# Antibody Fv variants against a carboxymuconolactone decarboxylase family protein

This site asks a binder to cover small hydrophobic patches while accommodating the acidic and basic side chains scattered among them. It lies on a mostly helical surface of a carboxymuconolactone decarboxylase family protein from Alphaproteobacteria. All structures and binding outcomes here are predicted rather than measured.

Target sequence: MTGFKIDAKARLSIELALTAGRRDPIFVRQQEKDAKALGMTGAEIDLARNGSSFDFQLSRAMALALSSNAENRERGMKAGLDAQACADIERIAASYINRSQLRSA

Starting Fv: VH: QVQLQQSGPRLVRPSQTLSLTCAISGDSISENGYSWSWIRQSPSRGLEWLGRTDVNDPSRNKYAVSVESRITVNPDTSRNQFTLQLNSVTPEDTALYYCARGLKLIDLPDIFLYWGQGTLVTVSS VL: QSALTQPASVSGSPGQSITISCTGTSSNVGRGDDVHWYQQHPDKAPKVLLYEVSKRPSGVSSRFSGSKSGNTASLTISGLQAEDQADYHCQSYDSSGRYVFGGGTKLTVL

The two are predicted to dock like this:
């Protein structure tokens, strides 16, 4: 399995997973509107919020984003994510960790 | 739903600074995953992206080469807005100015799903 | 400079198919799925028509399709209708993260 790219739906799916614990209904509603505007189905959105996808490679990408460690990176690479895709996913996740720390202070 | 409301002068004299404000409602400028841009449109140039601000990743802040010596795009998180300042304007800066919310992507151009109402700015002596 | 090249105008009759080109370089349009298209009716802000070359947002008719070959992206409108009369803009970016737009194409439905 090769050729995973972080396209618009993949990026939104990862974001949905990383922000699934948000309790702000305005944010949640707007995020859903953005996802639907790009053609994500309600089922895809629900799965992404639970850290899952109908696409196996995307599921591994979300697992790496939710827990950025060597084991999940290795599982992602075995699923076809190259080193650059893994680094990009880890960078996305890091930006949400910093944001969460700033908000929760 | 997010809305972008623009304000600012409609007439600016040559050599002055053009200042426009884009106020955001229904979303926070601090939300990750989005960027905020100014884009202008003129009959001679079509759409022209001017600059982007990304509150959560300042390394993504960027300006168009054509204006980079004269432009500043500043977020104001406390007021949930961002501004355009374009220095030393000339009549060639006469255009319809838009602010826009971009869905942030990796190695792909941001997708501008939401736009302000537009502000026609005339630069005239 | 680095503006993407579009024809200034294209016309067609109802029911016909038309194609609008957007030509850039290997450092922008030629890099991958990095072209978006916007439709703009008079006195309105642009609206996303296609993203990532060929993907349709919700509510966009399947009469609109996109493709790319080399450094040229193409927007095709089949079954042309009066409401399709608008300006069409392509967007890409360069390797430094700056966005570039085409000059825009005015479509006239005859």
């Amino acid at each position: 399995m090769t050729g995973f790219k972080i396209d618009a739906k993949a990026r939104l799916s990862i974001e949905l997973a990383l922000t699934a614990g948000r309790r702000d209904p305005i944010f949640v509603r707007q995020q859903e509107k953005d996802a639907k505007a790009l053609g994500m189905t309600g089922a895809e959105i629900d799965l992404a919020r639970n850290g899952s996808s109908f696409d196996f490679q995307l599921s591994r990408a979300m697992a790496l984003a939710l827990s950025s460690n060597a084991e999940n990176r290795e599982r992602g690479m075995k699923a076809g994510l190259d080193a650059q895709a893994c680094a990009d996913i880890e960078r996305i996740a890091a930006s949400y960790i910093n944001r969460s720390q700033l908000r929760s202070a | 739903q997010v809305q972008l409301q623009q304000s600012g002068p409609r007439l600016v004299r040559p050599s002055q600074t053009l200042s426009l404000t884009c106020a955001i409602s229904g979303d926070s400028i601090s939300e990750n995953g989005y960027s905020w841009s100014w884009i202008r449109q003129s009959p001679s140039r079509g759409l022209e992206w001017l600059g982007r601000t990304d509150v959560n990743d300042p390394s993504r802040n960027k300006y168009a080469v054509s204006v980079e010596s004269r432009i500043t795009v500043n977020p104001d998180t406390s007021r949930n807005q961002f501004t355009l300042q374009l220095n030393s304007v000339t009549p060639e800066d006469t255009a319809l100015y838009y602010c826009a919310r971009g869905l942030k992507l990796i190695d792909l151009p941001d997708i501008f799903l939401y736009w302000g109402q537009g502000t026609l700015v005339t630069v005239s002596s | 400079q680095s503006a993407l090249t579009q024809p200034a105008s294209v016309s067609g009759s109802p029911g016909q198919s038309i194609t609008i080109s957007c030509t850039g370089t290997s450092s922008n349009v030629g890099r991958g799925d990095d072209v978006h298209w916007y439709q703009q009716h008079p006195d309105k802000a642009p609206k996303v028509l296609l993203y990532e070359v060929s993907k349709r947002p919700s509510g966009v008719s399947s009469r609109f399709s996109g493709s790319k070959s080399g450094n040229t992206a193409s927007l095709t409108i089949s079954g042309l209708q009066a409401e399709d009369q608008a300006d069409y803009h392509c967007q890409s970016y360069d390797s430094s993260g700056r966005y570039v737009f085409g000059g825009g194409t005015k479509l006239t439905v005859l």

Numbering is sequential along each chain, and binder residues are marked heavy or light. Each mutant is built on and compared with the reference, the best design up to that point.

1. With heavy L105F/I111V, binding is expected to decrease relative to the reference. In CDR-H3, heavy L105 rests on target A8, while heavy I111 grazes target A8 and L38. The mutant cannot be placed reliably. A phenyl ring may fit poorly here, but its effect cannot be separated from that of the shorter valine.

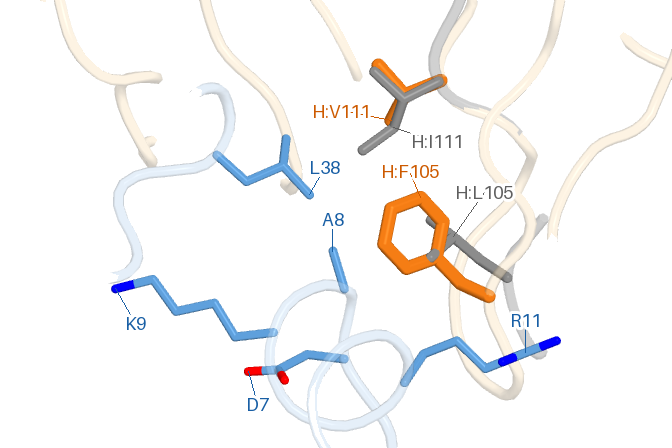
Heavy L105F/I111V laid onto the reference pose near target A8 and L38, with old side chains gray, new ones orange and target residues blue. Only one of the repeated predictions is pictured each time, with dashes for its possible hydrogen bonds; the text goes by what most predictions agree on, which may be fewer bonds.

2. Heavy Y34D looks like a far worse binder in the prediction. This CDR-H1 tyrosine hydrogen-bonds to target D34. No dependable pose emerges, plausibly because aspartate removes the donor and brings negative charge toward an acid.

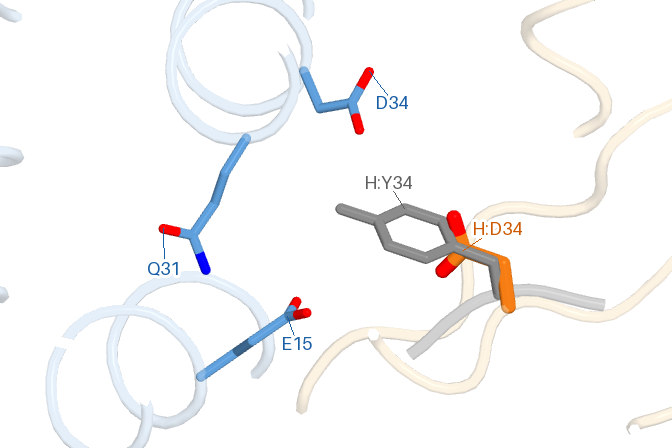
Heavy Y34D laid onto the reference pose near target E15, Q31 and D34.

3. The predicted outcome of heavy N32L/K104A is a gain in binding. In CDR-H1, leucine trades hydrogen bonds to target S95 for broader packing across target S95, Y96 and R99. In CDR-H3, alanine removes a positive charge beside target R11. Heavy E31 also gains a salt bridge to target R103. Better packing, less repulsion or both may be responsible, and both mutations are carried forward.

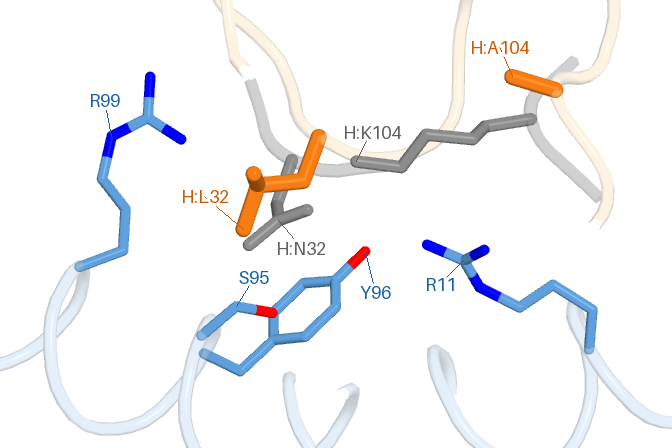
Heavy N32L/K104A with target R11, S95, Y96 and R99.

4. Light K55H yields a binder predicted to grip the target far less firmly. The CDR-L2 lysine forms a salt bridge with target D7. Histidine, shorter and mostly neutral, probably cannot replace it, and the modelled complex becomes uncertain.

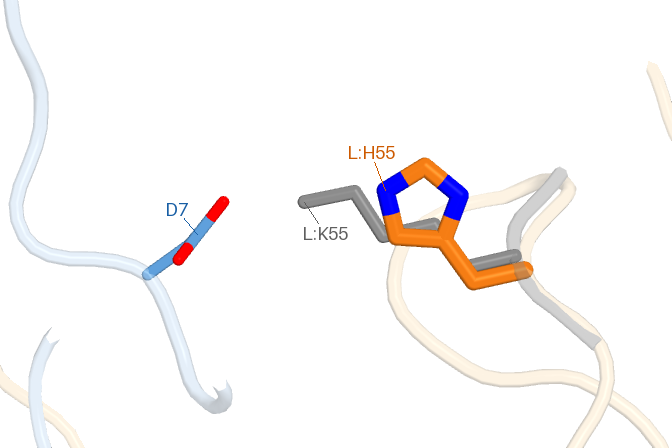
Light K55H with target D7.

5. With heavy Y114T/light S58G, binding is expected to fall. Threonine loses the CDR-H3 tyrosine's hydrogen bonds to target Q30 and D34. Glycine in CDR-L2 keeps the backbone bond to target A37 and adds one to target K36, so the missing tyrosine is the likelier cause, though it is not tested alone.

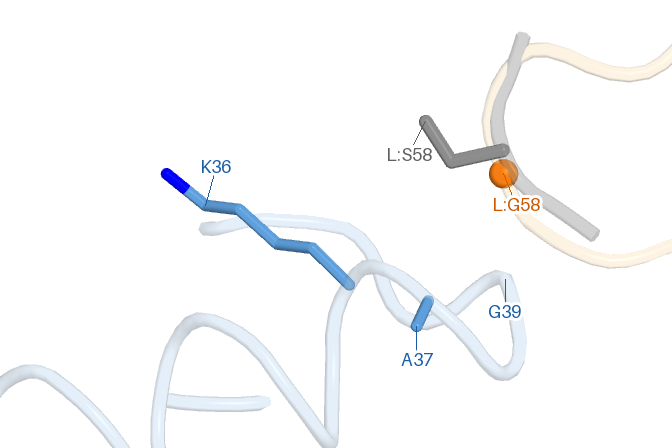
Light S58G with target K36, A37 and G39.

6. Light P57A is predicted to be a better binder than the reference. The CDR-L2 proline brushes target A37, L38 and G39, whereas alanine brushes only A37. Elsewhere, heavy Y34 gains a hydrogen bond to target E15. The local contacts do not explain the gain, although a less constrained loop might let the Fv settle differently. The mutation joins the reference.

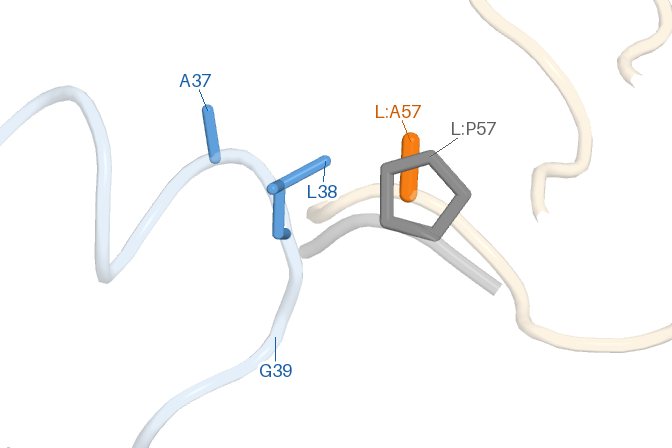
Light P57A with target A37, L38 and G39.

7. The computed outcome of heavy A104K/L108Q is no real change in binding. The restored lysine only skims target R11, as alanine does, and glutamine swaps marginal contact with target I6 and D7 for marginal contact with target K5. Both CDR-H3 side chains seem peripheral, and the reference stands.

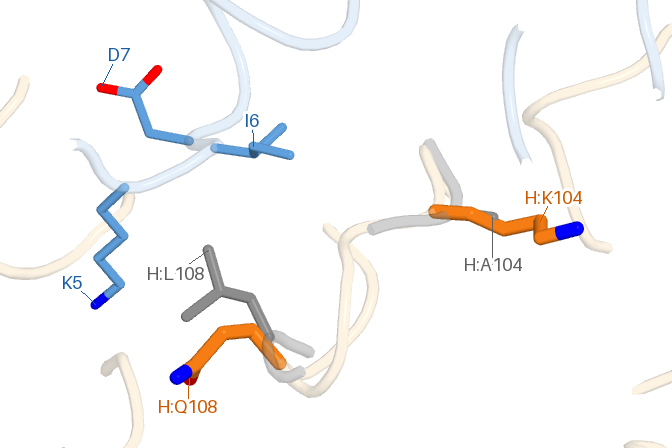
Heavy A104K/L108Q with target K5, I6 and D7.

8. Heavy R101G yields a binder expected to hold the target far less firmly. Glycine removes the CDR-H3 salt bridge to target D34 and may also loosen the loop. Either could explain why no trustworthy pose is found.

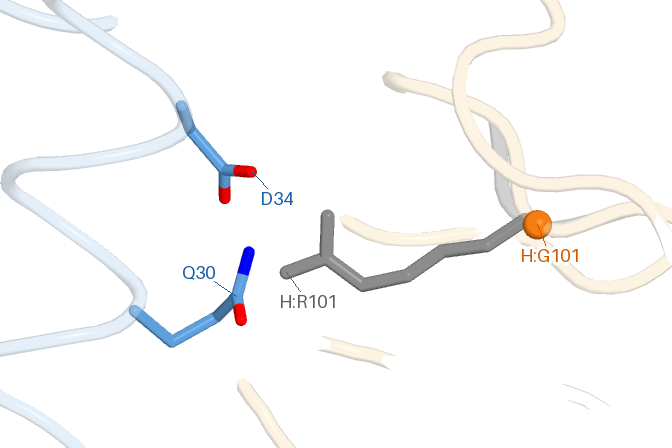
Heavy R101G laid onto the reference pose near target Q30 and D34.

9. With heavy L32S/L108F, binding is expected to stay level. Serine gives up leucine's packing on target R99 but hydrogen-bonds to target S95 and still lies against target Y96. Phenylalanine turns a glancing contact into packing on target K5, I6 and D7, while heavy N56 loses its hydrogen bond to target R99. Gains and losses may cancel, and neither mutation is kept.

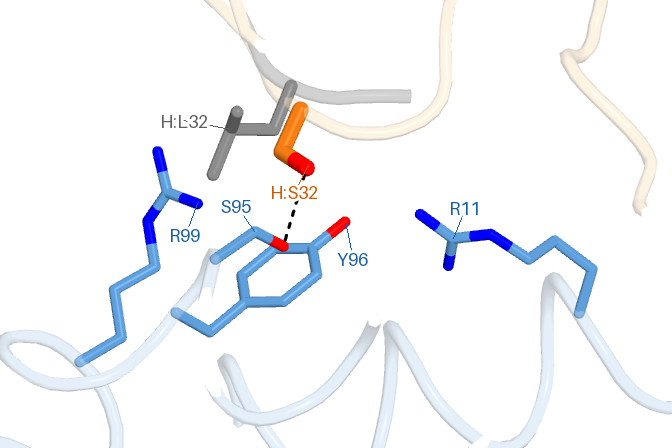
Heavy L32S with target R11, S95, Y96 and R99.

10. Heavy G26K/light K55Q looks like a much weaker binder when modelled. The CDR-H1 glycine sits at the edge of target I26 and Q30, where lysine adds bulk, and neutral glutamine cannot keep the salt bridge to target D7. The pose is unresolved, but the result agrees with mutant 4 in suggesting that this bridge matters.

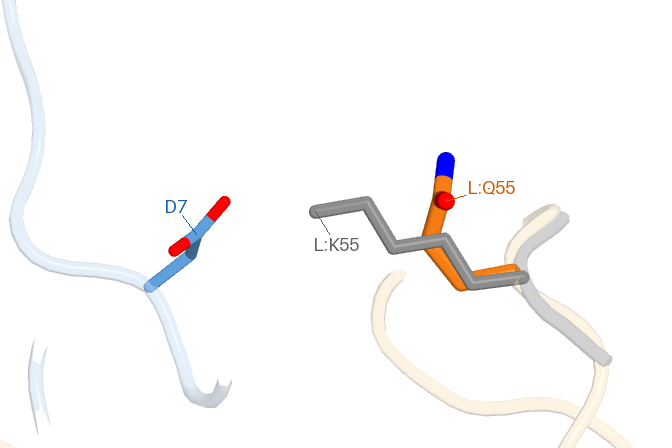
Light K55Q laid onto the reference pose near target D7.

11. The predicted outcome of heavy L32D is a large loss of binding. Aspartate hydrogen-bonds to target S95 but loses the packing on target Y96 and R99, and the bond from heavy Y34 to target E15 disappears. Asparagine, leucine and serine all lie against target Y96, so the cost may come from putting a hard-to-bury carboxylate beside that ring.

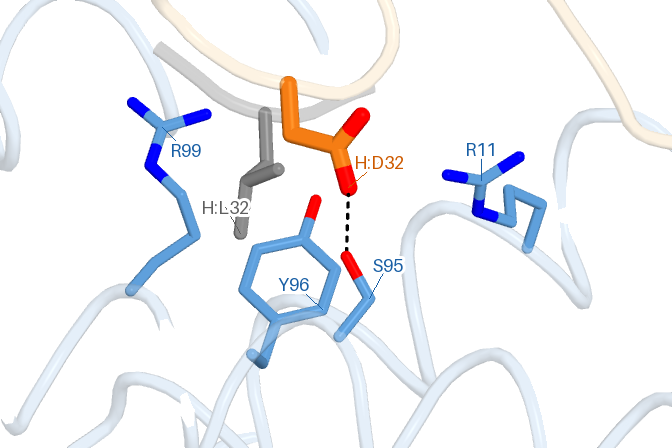
Heavy L32D with target R11, S95, Y96 and R99.

12. Heavy N56K/Y114R yields a far weaker predicted grip. In the reference, heavy N56 in CDR-H2 hydrogen-bonds to target R99, and heavy Y114 to target Q30 and D34. The mutant has no reliable placement. Both mutations put those bonds at risk and add positive charge near target R99 or K33.

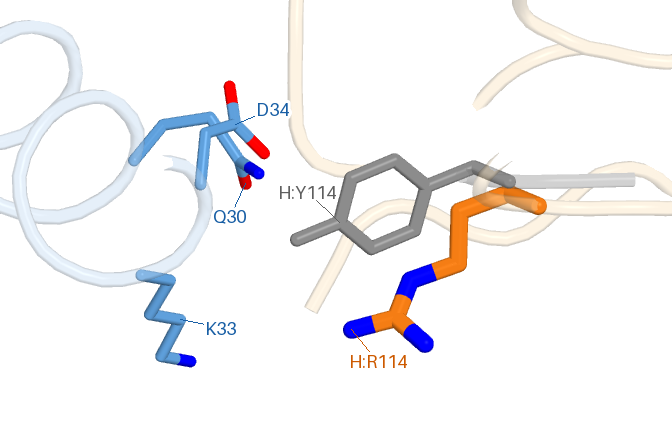
Heavy Y114R with target Q30, K33 and D34.

13. With heavy L32I/I106K, binding is expected to drop sharply. Heavy L32 lies against target Y96 and R99, and heavy I106 in CDR-H3 against target D88 and I92. With no credible pose, the cause is open: isoleucine's branching may fit badly, or lysine may spoil a nonpolar contact despite the nearby acid.

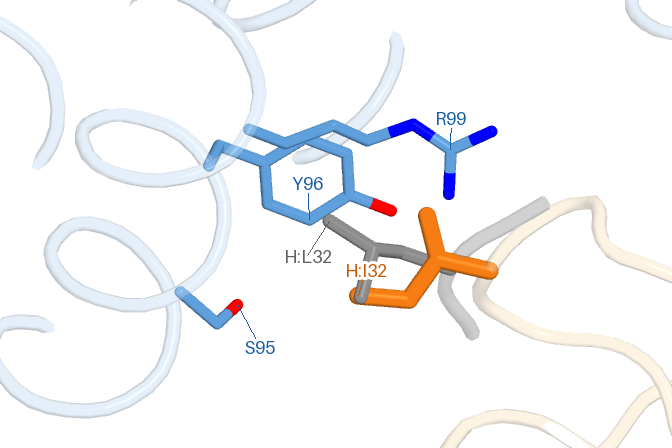
Heavy L32I with target S95, Y96 and R99.

14. Light D34N/Y99T looks like a better binder in the prediction. Neither position, in CDR-L1 and CDR-L3 respectively, makes lasting contact with the target before or after. Heavy L113 gains packing on target A37, so the benefit is presumably indirect and cannot be assigned to either mutation. Both are carried forward.

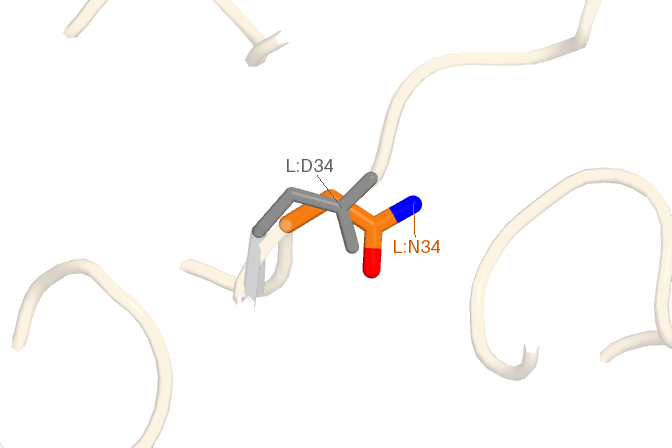
Light D34N, with no target residue close enough to draw.

15. The computed outcome of heavy S35D/I106V is a large loss of binding. Valine retains the packing on target D88 and I92, and heavy position 35 in CDR-H1 has no stable target contact either way. However, target R11 loses its hydrogen bonds to the backbones of heavy G33 and A104 and its packing with heavy L103. The new charge or the smaller side chain may shift these loops.

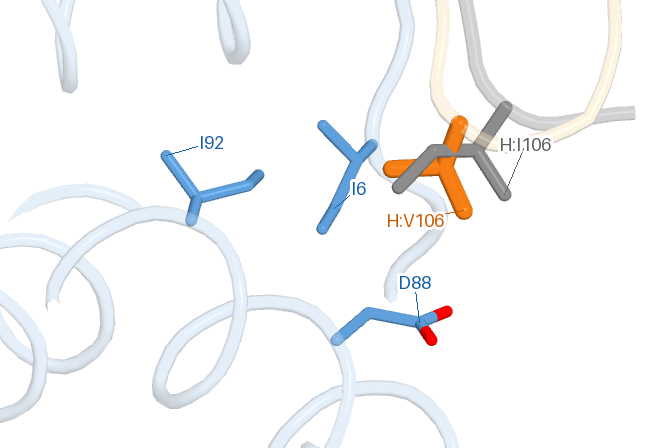
Heavy I106V with target I6, D88 and I92.

16. Heavy I106G/I111L yields a binder modelled to grip far less firmly. Glycine abandons target D88 and I92, and leucine only grazes target L38, where isoleucine packs. Hydrogen bonds to target R11, E15 and R99 also vanish, suggesting that poorer CDR-H3 packing unsettles the neighbouring loops.

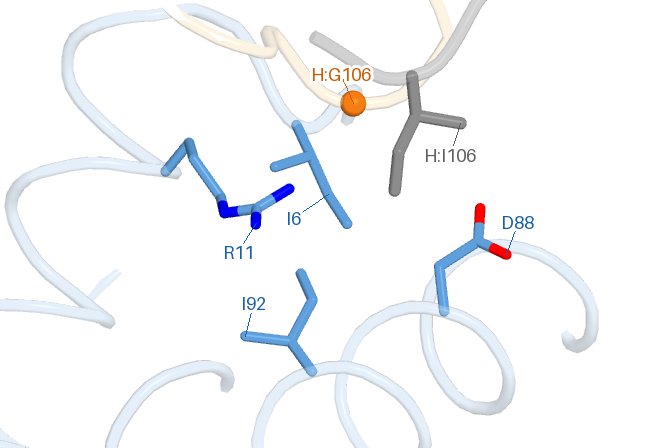
Heavy I106G with target I6, R11, D88 and I92.

17. With heavy L105N/light E52D, binding is expected to decrease greatly. Heavy L105 covers target A8 and R11, while light E52 in CDR-L2 lies against target D7 and hydrogen-bonds to the backbone of target A8. The mutant's pose is uncertain. Asparagine may sacrifice the nonpolar contact, and aspartate may fall short of the backbone while still repelling target D7.

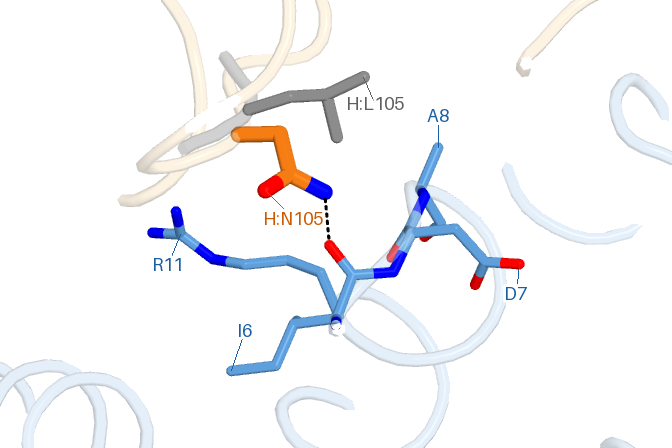
Heavy L105N laid onto the reference pose near target I6, D7, A8 and R11.

18. Heavy S30R/Y34W looks neither better nor worse than the reference in predicted binding. Arginine in CDR-H1 keeps serine's bond to target R99, which is made through the binder's backbone. Tryptophan replaces hydrogen bonds to target E15 and D34 with packing on the latter, perhaps an even trade. The reference is unchanged.

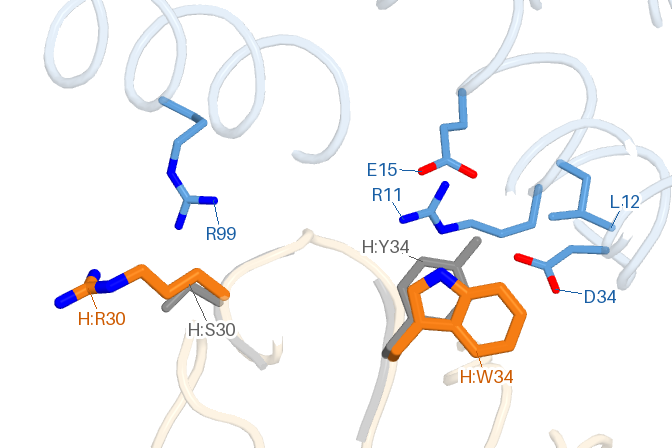
Heavy S30R/Y34W with target R11, L12, E15, D34 and R99.

The best design overall is mutant 14, which carries heavy N32L/K104A and light D34N/P57A/Y99T and is predicted to bind far better than the start.

Final Fv: VH: QVQLQQSGPRLVRPSQTLSLTCAISGDSISELGYSWSWIRQSPSRGLEWLGRTDVNDPSRNKYAVSVESRITVNPDTSRNQFTLQLNSVTPEDTALYYCARGLALIDLPDIFLYWGQGTLVTVSS VL: QSALTQPASVSGSPGQSITISCTGTSSNVGRGDNVHWYQQHPDKAPKVLLYEVSKRASGVSSRFSGSKSGNTASLTISGLQAEDQADYHCQSYDSSGRTVFGGGTKLTVL

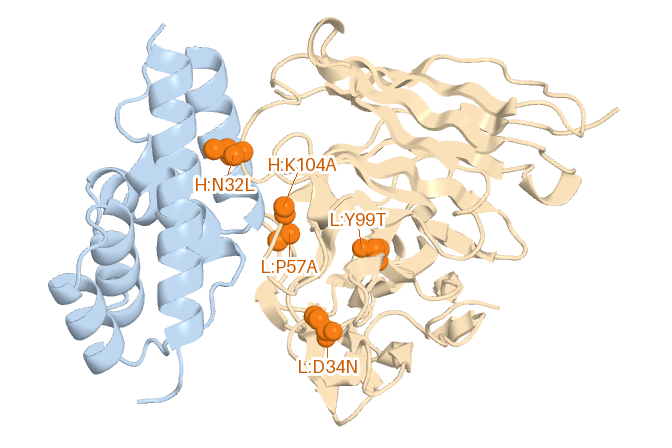
The final complex, with the target pale blue, the binder pale orange and side chains that differ from the start as orange spheres.

## What the target wants from a binder

The predictions favor positive partners for two target acids: heavy R101 for target D34 and light K55 for target D7, each supported by a single mutation. They also favor aromatics around target D34, with tyrosine at heavy 114 and tyrosine or possibly tryptophan at heavy 34. Heavy E31 pairs with target R22 and R103, though it is never varied.

Aliphatic side chains at heavy 105, 106 and 111 appear to suit target A8, I92 and L38 respectively, on the evidence of paired mutations. Heavy 32 does best with a neutral residue that lies against target Y96, and the best design holds target R11 through backbone hydrogen bonds and leucine packing. Alanine is favored at light 57, as is the light N34/T99 pair outside the contact surface, while heavy 30, 104 and 108 seem tolerant.

The predictions argue against aspartate at heavy 32 or 34, and perhaps 35, against losing the salt bridge to target D7 or D34, and against trimming or adding polarity to the hydrophobic contacts at heavy 105 and 106.